# Designing a nanobody against a DUF1330 protein

The target is a DUF1330 domain-containing protein from Actinomycetospora: MPYTHLDPRRLHAIDGVPTGEPVTMLNLVRFREQADYGPDSSHEPCSGRTAYLERYVPAFRAIAPTFGGASPVYLGDAHDLLVGPDDERWDLVALMRYPDLPSLQAFLDDERYLREAAPHRVAALADWRFQVTSAR

The starting binder is a nanobody (VHH): EVQLVESGGGLVQAGGSLRLSCAASGFTVSDYAMYWYRQAPGKEREWVAAILKDGGTAYADSVKGRFTISRDNSKNTVYLQMNSLKPEDTAVYYCNVKLEEEDGTYRRYWGQGTQVTVSS

Co-folded model of the target and the binder:
């Protein structure tokens, strides 16, 4: 079952992250062949990959500095899934470091992020995993 | 009925201080993340500070070290202590909360705002 929306209940129930420490978010994403903005979109049609890389990422980068920024720790094309369900596949892996949990939560709840960035991510992704981590 | 009422704004000279209050009703402030935003004339509303339900805080880079968000659960009120004020801090300041509705969706509620004017 595809998962493409961030549930605000999960965002605000995160537990076990050390106070004041950076948070690194693991992203596994799979792009739609065609981005899906819904029936009332004014956006020019494009692939999911284009919507993500050329619309979501720039909007993300414009907003993130207000919240202390987000640094790529790792960005890579995903290839074969050697252990997992036969029909599971991913296109991109990103590890993104945020200054601390409150900054991450404020960013993902931000009015501008939700208006200007999140719609492109929702349109672009066929599936998504968004795992909270902290350094060992 | 959910209400947020900001107060404590006013005119202050650069370098001065103000404390804003956001009195909440219809929900418990300690159960939700609470936010301060501000809007200067001709600009978009921008995030300033957050206090999360576990007490964790976050601040916009432009106010870090000068502003402090806090809450008093006994008064159901969130505060923004603003020190070392600059003319660039001139704006209407709003508090807001995102609450879960009966249908499982979330709605953002805003106060009416309080004007802060910092003279040079």
């Amino acid at each position: 079952m595809p998962y493409t929306h961030l549930d605000p209940r999960r965002l605000h129930a995160i537990d076990g992250v050390p106070t004041g420490e950076p948070v690194t978010m693991l992203n596994l994403v799979r792009f739609r062949e065609q981005a899906d903005y819904g029936p009332d979109s004014s956006h020019e049609p494009c692939s999911g990959r284009t919507a993500y890389l050329e619309r979501y990422v720039p909007a993300f980068r414009a907003i993130a500095p207000t919240f202390g920024g987000a640094s790529p720790v790792y960005l890579g094309d995903a290839h074969d899934l050697l252990v997992g369900p036969d029909d599971e596949r991913w296109d991109l892996v990103a590890l993104m470091r945020y200054p601390d949990l409150p900054s991450l939560q404020a960013f993902l709840d931000d009015e501008r992020y939700l208006r200007e960035a999140a719609p492109h991510r929702v349109a672009a992704l066929a599936d998504w995993r968004f795992q909270v981590t902290s350094a060992r | 009925e959910v209400q947020l009422v900001e107060s404590g704004g006013g005119l202050v000279q650069a370098g001065g201080s103000l404390r804003l209050s956001c009195a909440a009703s219809g929900f418990t402030v300690s159960d939700y993340a609470m936010y301060w935003y501000r809007q200067a004339p001709g600009k978009e509303r921008e995030w300033v500070a957050a206090i999360l339900k576990d007490g964790g805080t976050a601040y916009a880079d432009s106010v870090k070290g000068r502003f402090t968000i806090s809450r008093d659960n006994s008064k159901n009120t969130v505060y923004l202590q603003m020190n070392s004020l600059k003319p660039e801090d001139t704006a209407v300041y709003y508090c807001n909360v995102k609450l879960e509705e009966e249908d499982g969706t979330y709605r953002r509620y805003w106060g009416q705002g309080t004007q802060v004017t910092v003279s040079s």

The site is mostly helical. It includes target residues P8, R9 and H12, the stretch from P65 to G68, and much of the run from D100 to E116, where nonpolar L101, P102 and A106 precede acidic D109, D110 and E111. Numbering runs sequentially along each chain, not by an antibody scheme, and CDR1 to CDR3 are the nanobody's variable loops.

All structures here, and all verdicts on whether an edit strengthens, weakens or maintains binding, are computed rather than measured. Each mutant is made by editing the running best binder and is compared with it. At first that is the starting design, which cannot be placed on the target with confidence.

1. What does L52I do in CDR2? It is predicted to be beneficial. Where the leucine version has no reliable pose, I52 rests against target L101, P102 and Q105. The two side chains are the same size, but isoleucine branches closer to the backbone, so its shape may suit this largely nonpolar patch better. This mutant becomes the running best.

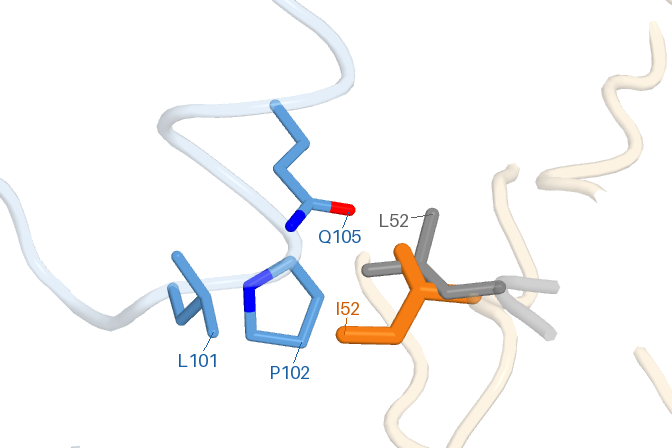
L52I is shown with the old side chain in gray, the new one in orange, and target L101, P102 and Q105 in blue. The close-ups each come from a single predicted structure, whose polar contacts are dashed; the discussion ignores those that don't recur across predictions.

2. How does A33M fare in CDR1? It ranks far worse. Binder A33 only grazes target H12, and with methionine the nanobody has no dependable placement. A light contact need not mean spare room, and the longer side chain may crowd the interface. Alanine stays.

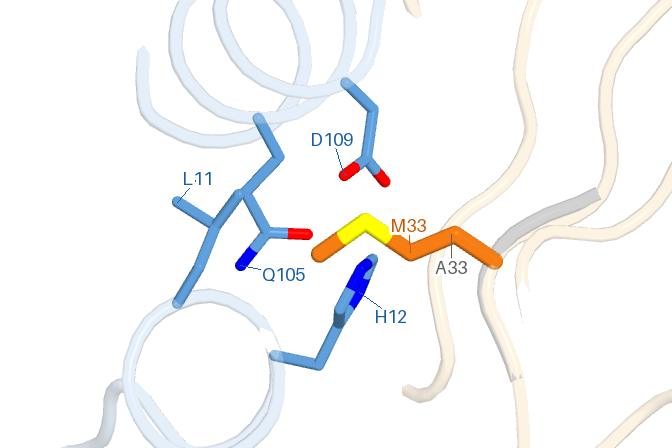
A33M is laid onto the earlier design's pose, near target L11, H12, Q105 and D109.

3. What about A50M in CDR2? The result is a large predicted loss. Binder A50 makes marginal contact with target A106, whereas the mutant cannot be docked convincingly. Two facing alanines let surfaces approach closely, which methionine plausibly prevents. The edit is dropped.

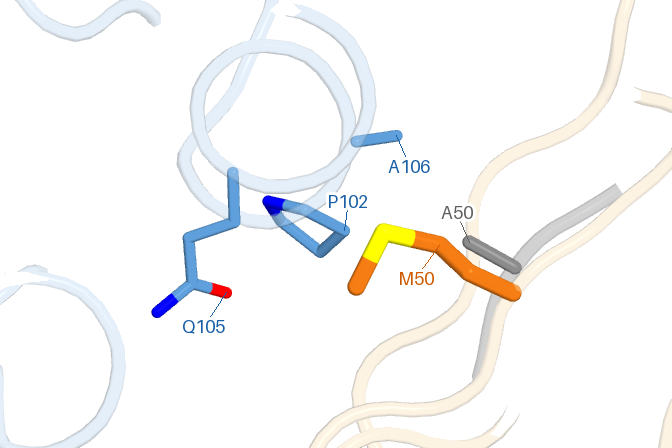
A50M is shown with target P102, Q105 and A106.

4. What follows from D54S + Y59S, both in CDR2? The mutant ranks better. Binder position 54 has no lasting contact with the target before or after, and the serine at 59 gives up the tyrosine's faint contact with target T66. The contacts do not explain the gain, and neither edit can be credited alone. Both join L52I in the running best.

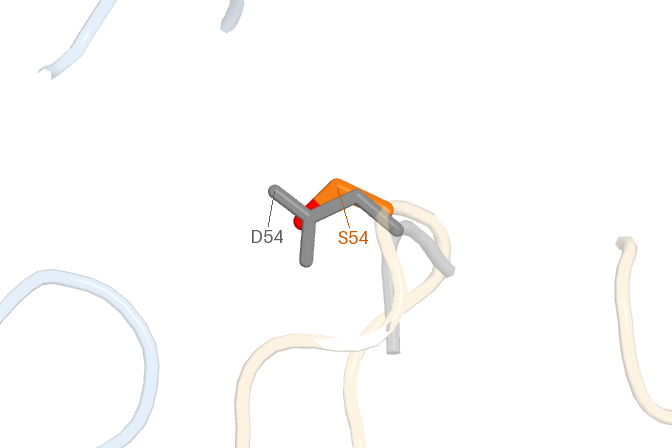
D54S is shown with no target residue close enough to be drawn.

5. How does the charge reversal E100R play out in CDR3? It is predicted to be strongly deleterious. Binder E100 forms a salt bridge with target R9, while arginine puts a second positive charge beside that residue. Trading attraction for repulsion is the likely cause, and the running best keeps its glutamate.

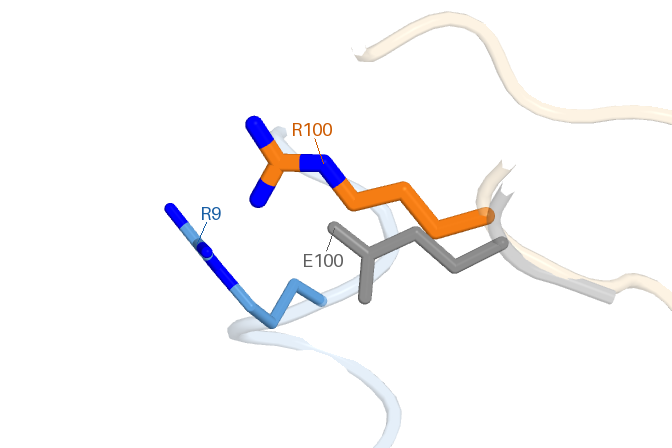
E100R is shown beside target R9.

6. What is the effect of Y35W in CDR1? A large loss is predicted. Binder Y35 lies against target A106 and D109 and hydrogen-bonds to D109, but the tryptophan mutant has no trustworthy pose. Tryptophan is still aromatic, yet it is bulkier and lacks the hydroxyl, so it probably cannot reproduce that combination of fit and bonding. Tyrosine is retained.

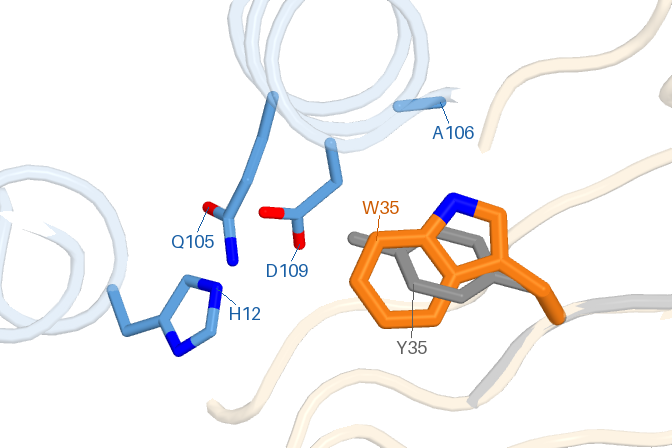
Y35W is overlaid on the earlier design's pose, with target H12, Q105, A106 and D109.

7. Where does Y106D, in CDR3, leave the design? It ranks far below the running best. The ring of binder Y106 sits against target P8 and R9, and with aspartate the binding mode becomes uncertain. An acid near an arginine might look attractive, but the broad ring surface seems to matter more here. The edit is not kept.

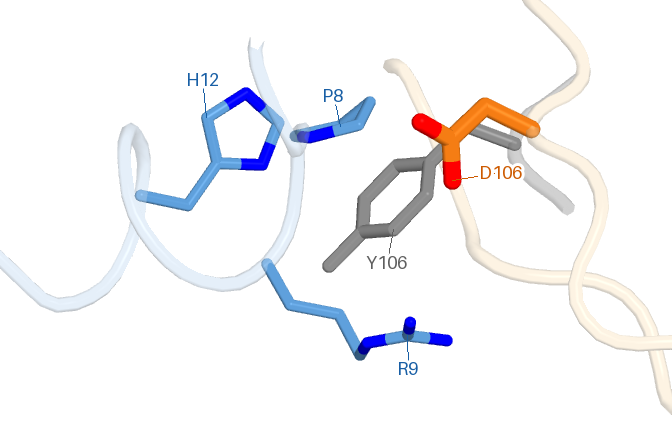
Y106D is laid onto the earlier design's pose, beside target P8, R9 and H12.

8. What happens with A58N + E100S, spanning CDR2 and CDR3? Together they bring a large predicted loss. In the running best, A58 nestles against target P102 and S103, and binder E100 pairs with target R9. The mutant has no well-defined pose. Serine cannot make the salt bridge, and asparagine adds polar bulk at a close contact, so either edit could be responsible. Neither is carried forward.

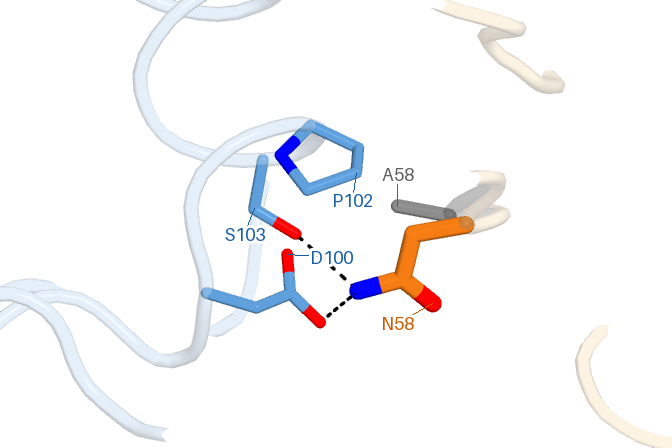
A58N is shown with target D100, P102 and S103.

9. How does Y35N compare with the running best? It ranks far worse. The tyrosine's contacts with target A106 and D109 give way to a complex that cannot be modelled reliably. Asparagine can form hydrogen bonds but is probably too short to stand in for the ring. Taken with Y35W, this suggests that binder position 35 depends on tyrosine's particular reach and shape, and Y35 stays.

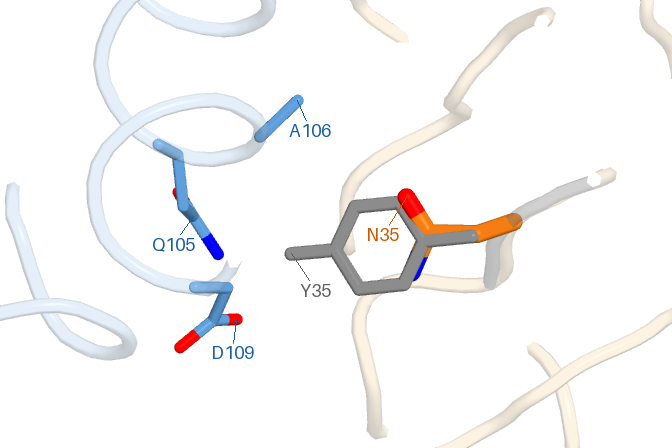
Y35N is overlaid on the earlier design's pose, near target Q105, A106 and D109.

10. What does K98R change in CDR3? It gives a predicted gain. Binder K98 lies against target D109 and forms a salt bridge with it. Arginine keeps the bridge and also presses against target P8 and L114. Its broad, flat guanidinium group appears to add packing without sacrificing the charge pair. The running best now carries L52I + D54S + Y59S + K98R.

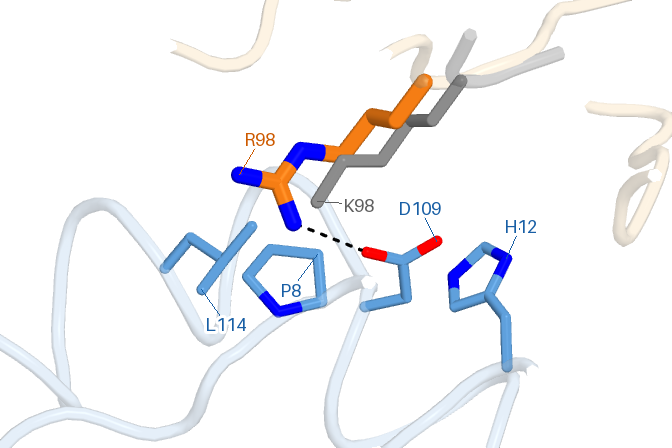
K98R is shown among target P8, H12, D109 and L114.

11. What comes of G56D + Y106A, in CDR2 and CDR3? The pair is predicted to be strongly deleterious. Beforehand, binder G56 brushes target P102, while binder Y106 covers target P8 and R9 and hydrogen-bonds to the R9 backbone. Neither replacement holds a steady contact, and binder Y37 also loses its hydrogen bond to the backbone of target E111. Losing the ring is a plausible cause, given Y106D, but G56D may contribute too. Both edits are discarded.

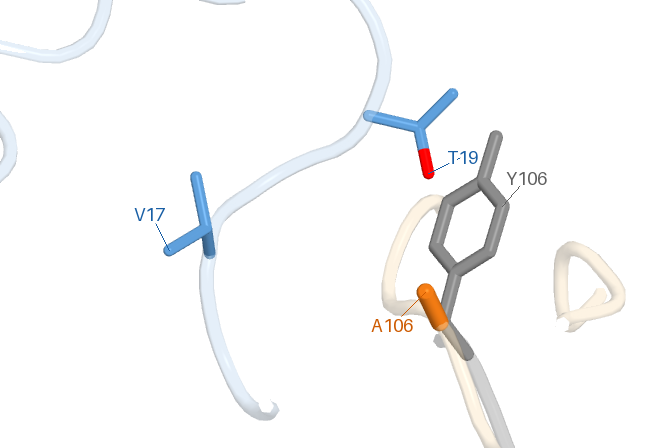
Y106A is shown with the old binder laid onto the new pose, near target V17 and T19.

12. How does A33F + K53P, in CDR1 and CDR2, turn out? This mutant ranks much worse. Binder A33 lightly touches target H12 and Q105, and binder K53 just reaches target H12. After the edits, no convincing pose emerges. Phenylalanine may crowd position 33, as proposed for methionine, while proline may distort CDR2. The effects cannot be separated, and the running best is unchanged.

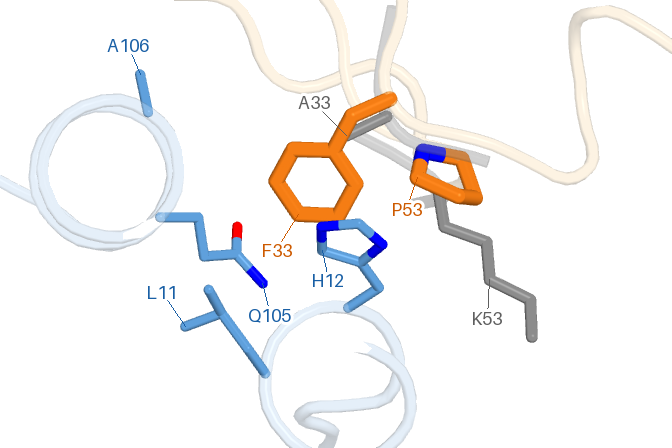
A33F + K53P is shown with target L11, H12, Q105 and A106.

13. What do two prolines, A58P + R98P, do to CDR2 and CDR3? The predicted loss is large. Binder A58 meets target P102 and S103, and binder R98 bridges to target D109 while touching P8 and L114. With the prolines, the nanobody's placement is unresolved. Proline cannot supply arginine's charge or reach, and it restricts the backbone at both positions, so either edit may be at fault. Neither is kept.

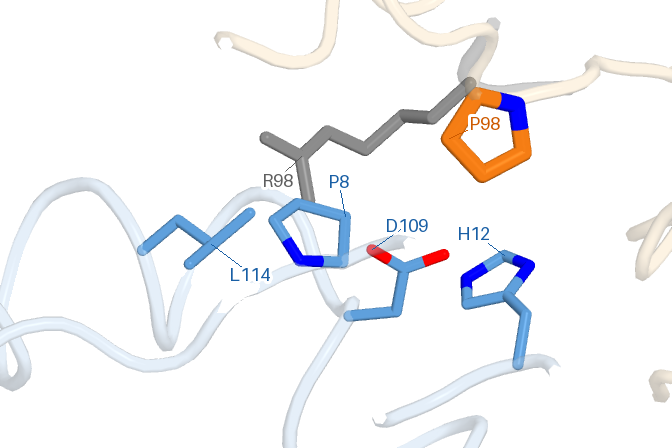
R98P is laid onto the earlier design's pose, among target P8, H12, D109 and L114.

14. How does CDR2 respond to G56I + A58R? The mutant falls far behind the running best. Both original residues are small and lie by target P102, with binder A58 also contacting target S103. Their larger replacements leave no reliable pose. Crowding around the target proline is a reasonable inference, though the pair does not reveal each edit's share. Glycine and alanine remain.

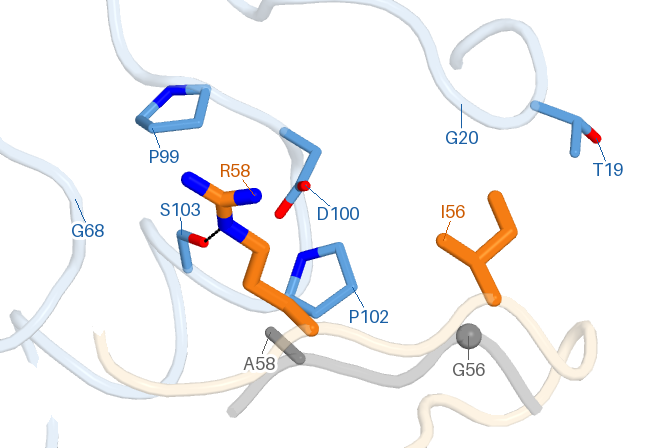
G56I + A58R is shown with target residues including G68, P99, D100, P102 and S103.

15. What difference does I52V make in CDR2? It is predicted to be highly deleterious. Binder I52 contacts target L101, P102 and Q105, yet with one carbon fewer the nanobody cannot be placed with confidence. Valine shares isoleucine's branching and the original leucine shares its size, so this patch seems to need both features. Isoleucine stays.

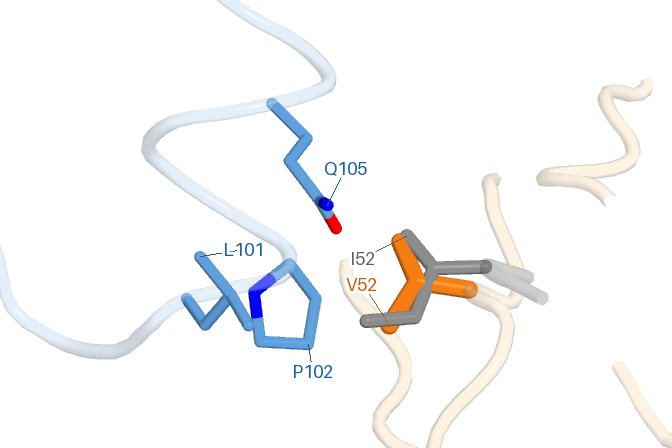
I52V is shown against target L101, P102 and Q105.

16. What does G56F do in CDR2? It produces a large predicted loss. Binder G56 only skims target P102, and the phenylalanine mutant has no settled pose. All three replacements tried here occur in mutants that rank far worse, though only this one isolates the position. Space may be tight, or the loop may need a backbone shape that favors glycine. The edit is dropped.

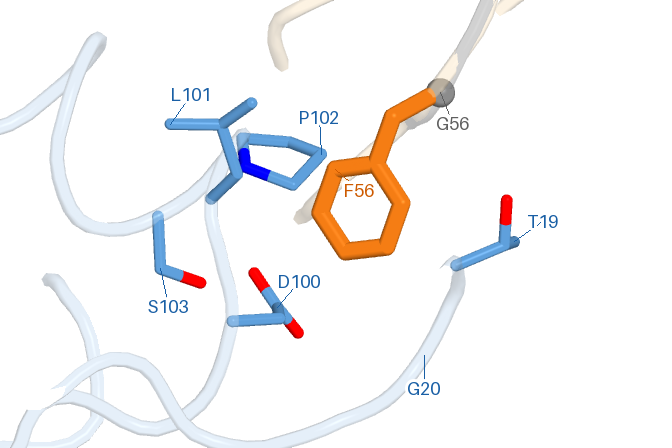
G56F is overlaid on the earlier design's pose, near target T19, G20 and D100 to S103.

The overall best is mutant 10, carrying L52I + D54S + Y59S + K98R. It ranks far better than the start, and its interface is predicted with confidence.

Its sequence is: EVQLVESGGGLVQAGGSLRLSCAASGFTVSDYAMYWYRQAPGKEREWVAAIIKSGGTASADSVKGRFTISRDNSKNTVYLQMNSLKPEDTAVYYCNVRLEEEDGTYRRYWGQGTQVTVSS

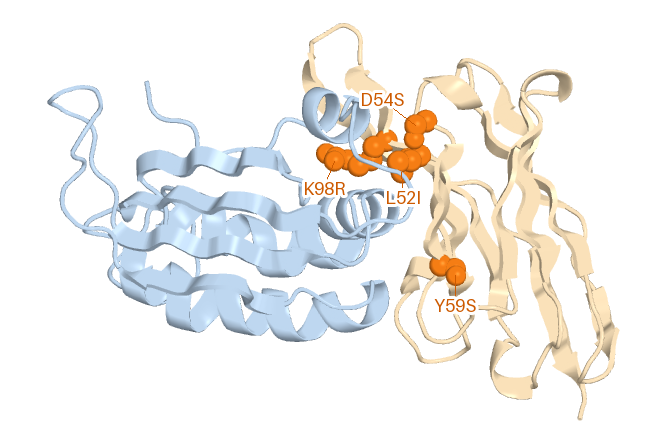
The whole final complex is shown with the target in pale blue, the binder in pale orange, and the side chains changed by L52I + D54S + Y59S + K98R as orange spheres.

What does this target want from a binder? The predictions favor a closely fitted isoleucine at binder position 52, against target L101, P102 and Q105. Around target D109, they favor a hydrogen-bonding tyrosine at binder position 35 and an arginine at 98 that combines a salt bridge with packing. At target P8 and R9, they favor the ring of binder Y106, along with an acidic side chain at binder position 100 to pair with R9.

The framework also contributes to the modelled interface, although no mutant tests these residues. Binder W47 lies against target T66, F67 and A106, and binder Y37 hydrogen-bonds to target D110 and the E111 backbone. Binder E44 forms a salt bridge with target R115 while sitting near the like-charged E116. Target E111 pairs with binder R45 and touches binder W110 and the untested CDR3 residue R108, which also hydrogen-bonds to the backbone of target D109.

The predictions favor keeping binder A33, A50 and G56 small, and probably A58 too, though it is changed only in pairs. They accept serines at binder positions 54 and 59 together. They argue against adding bulk merely because a contact is light, placing a positive charge beside target R9, replacing binder Y35 or Y106, and assuming that a similar side chain will serve at binder position 52.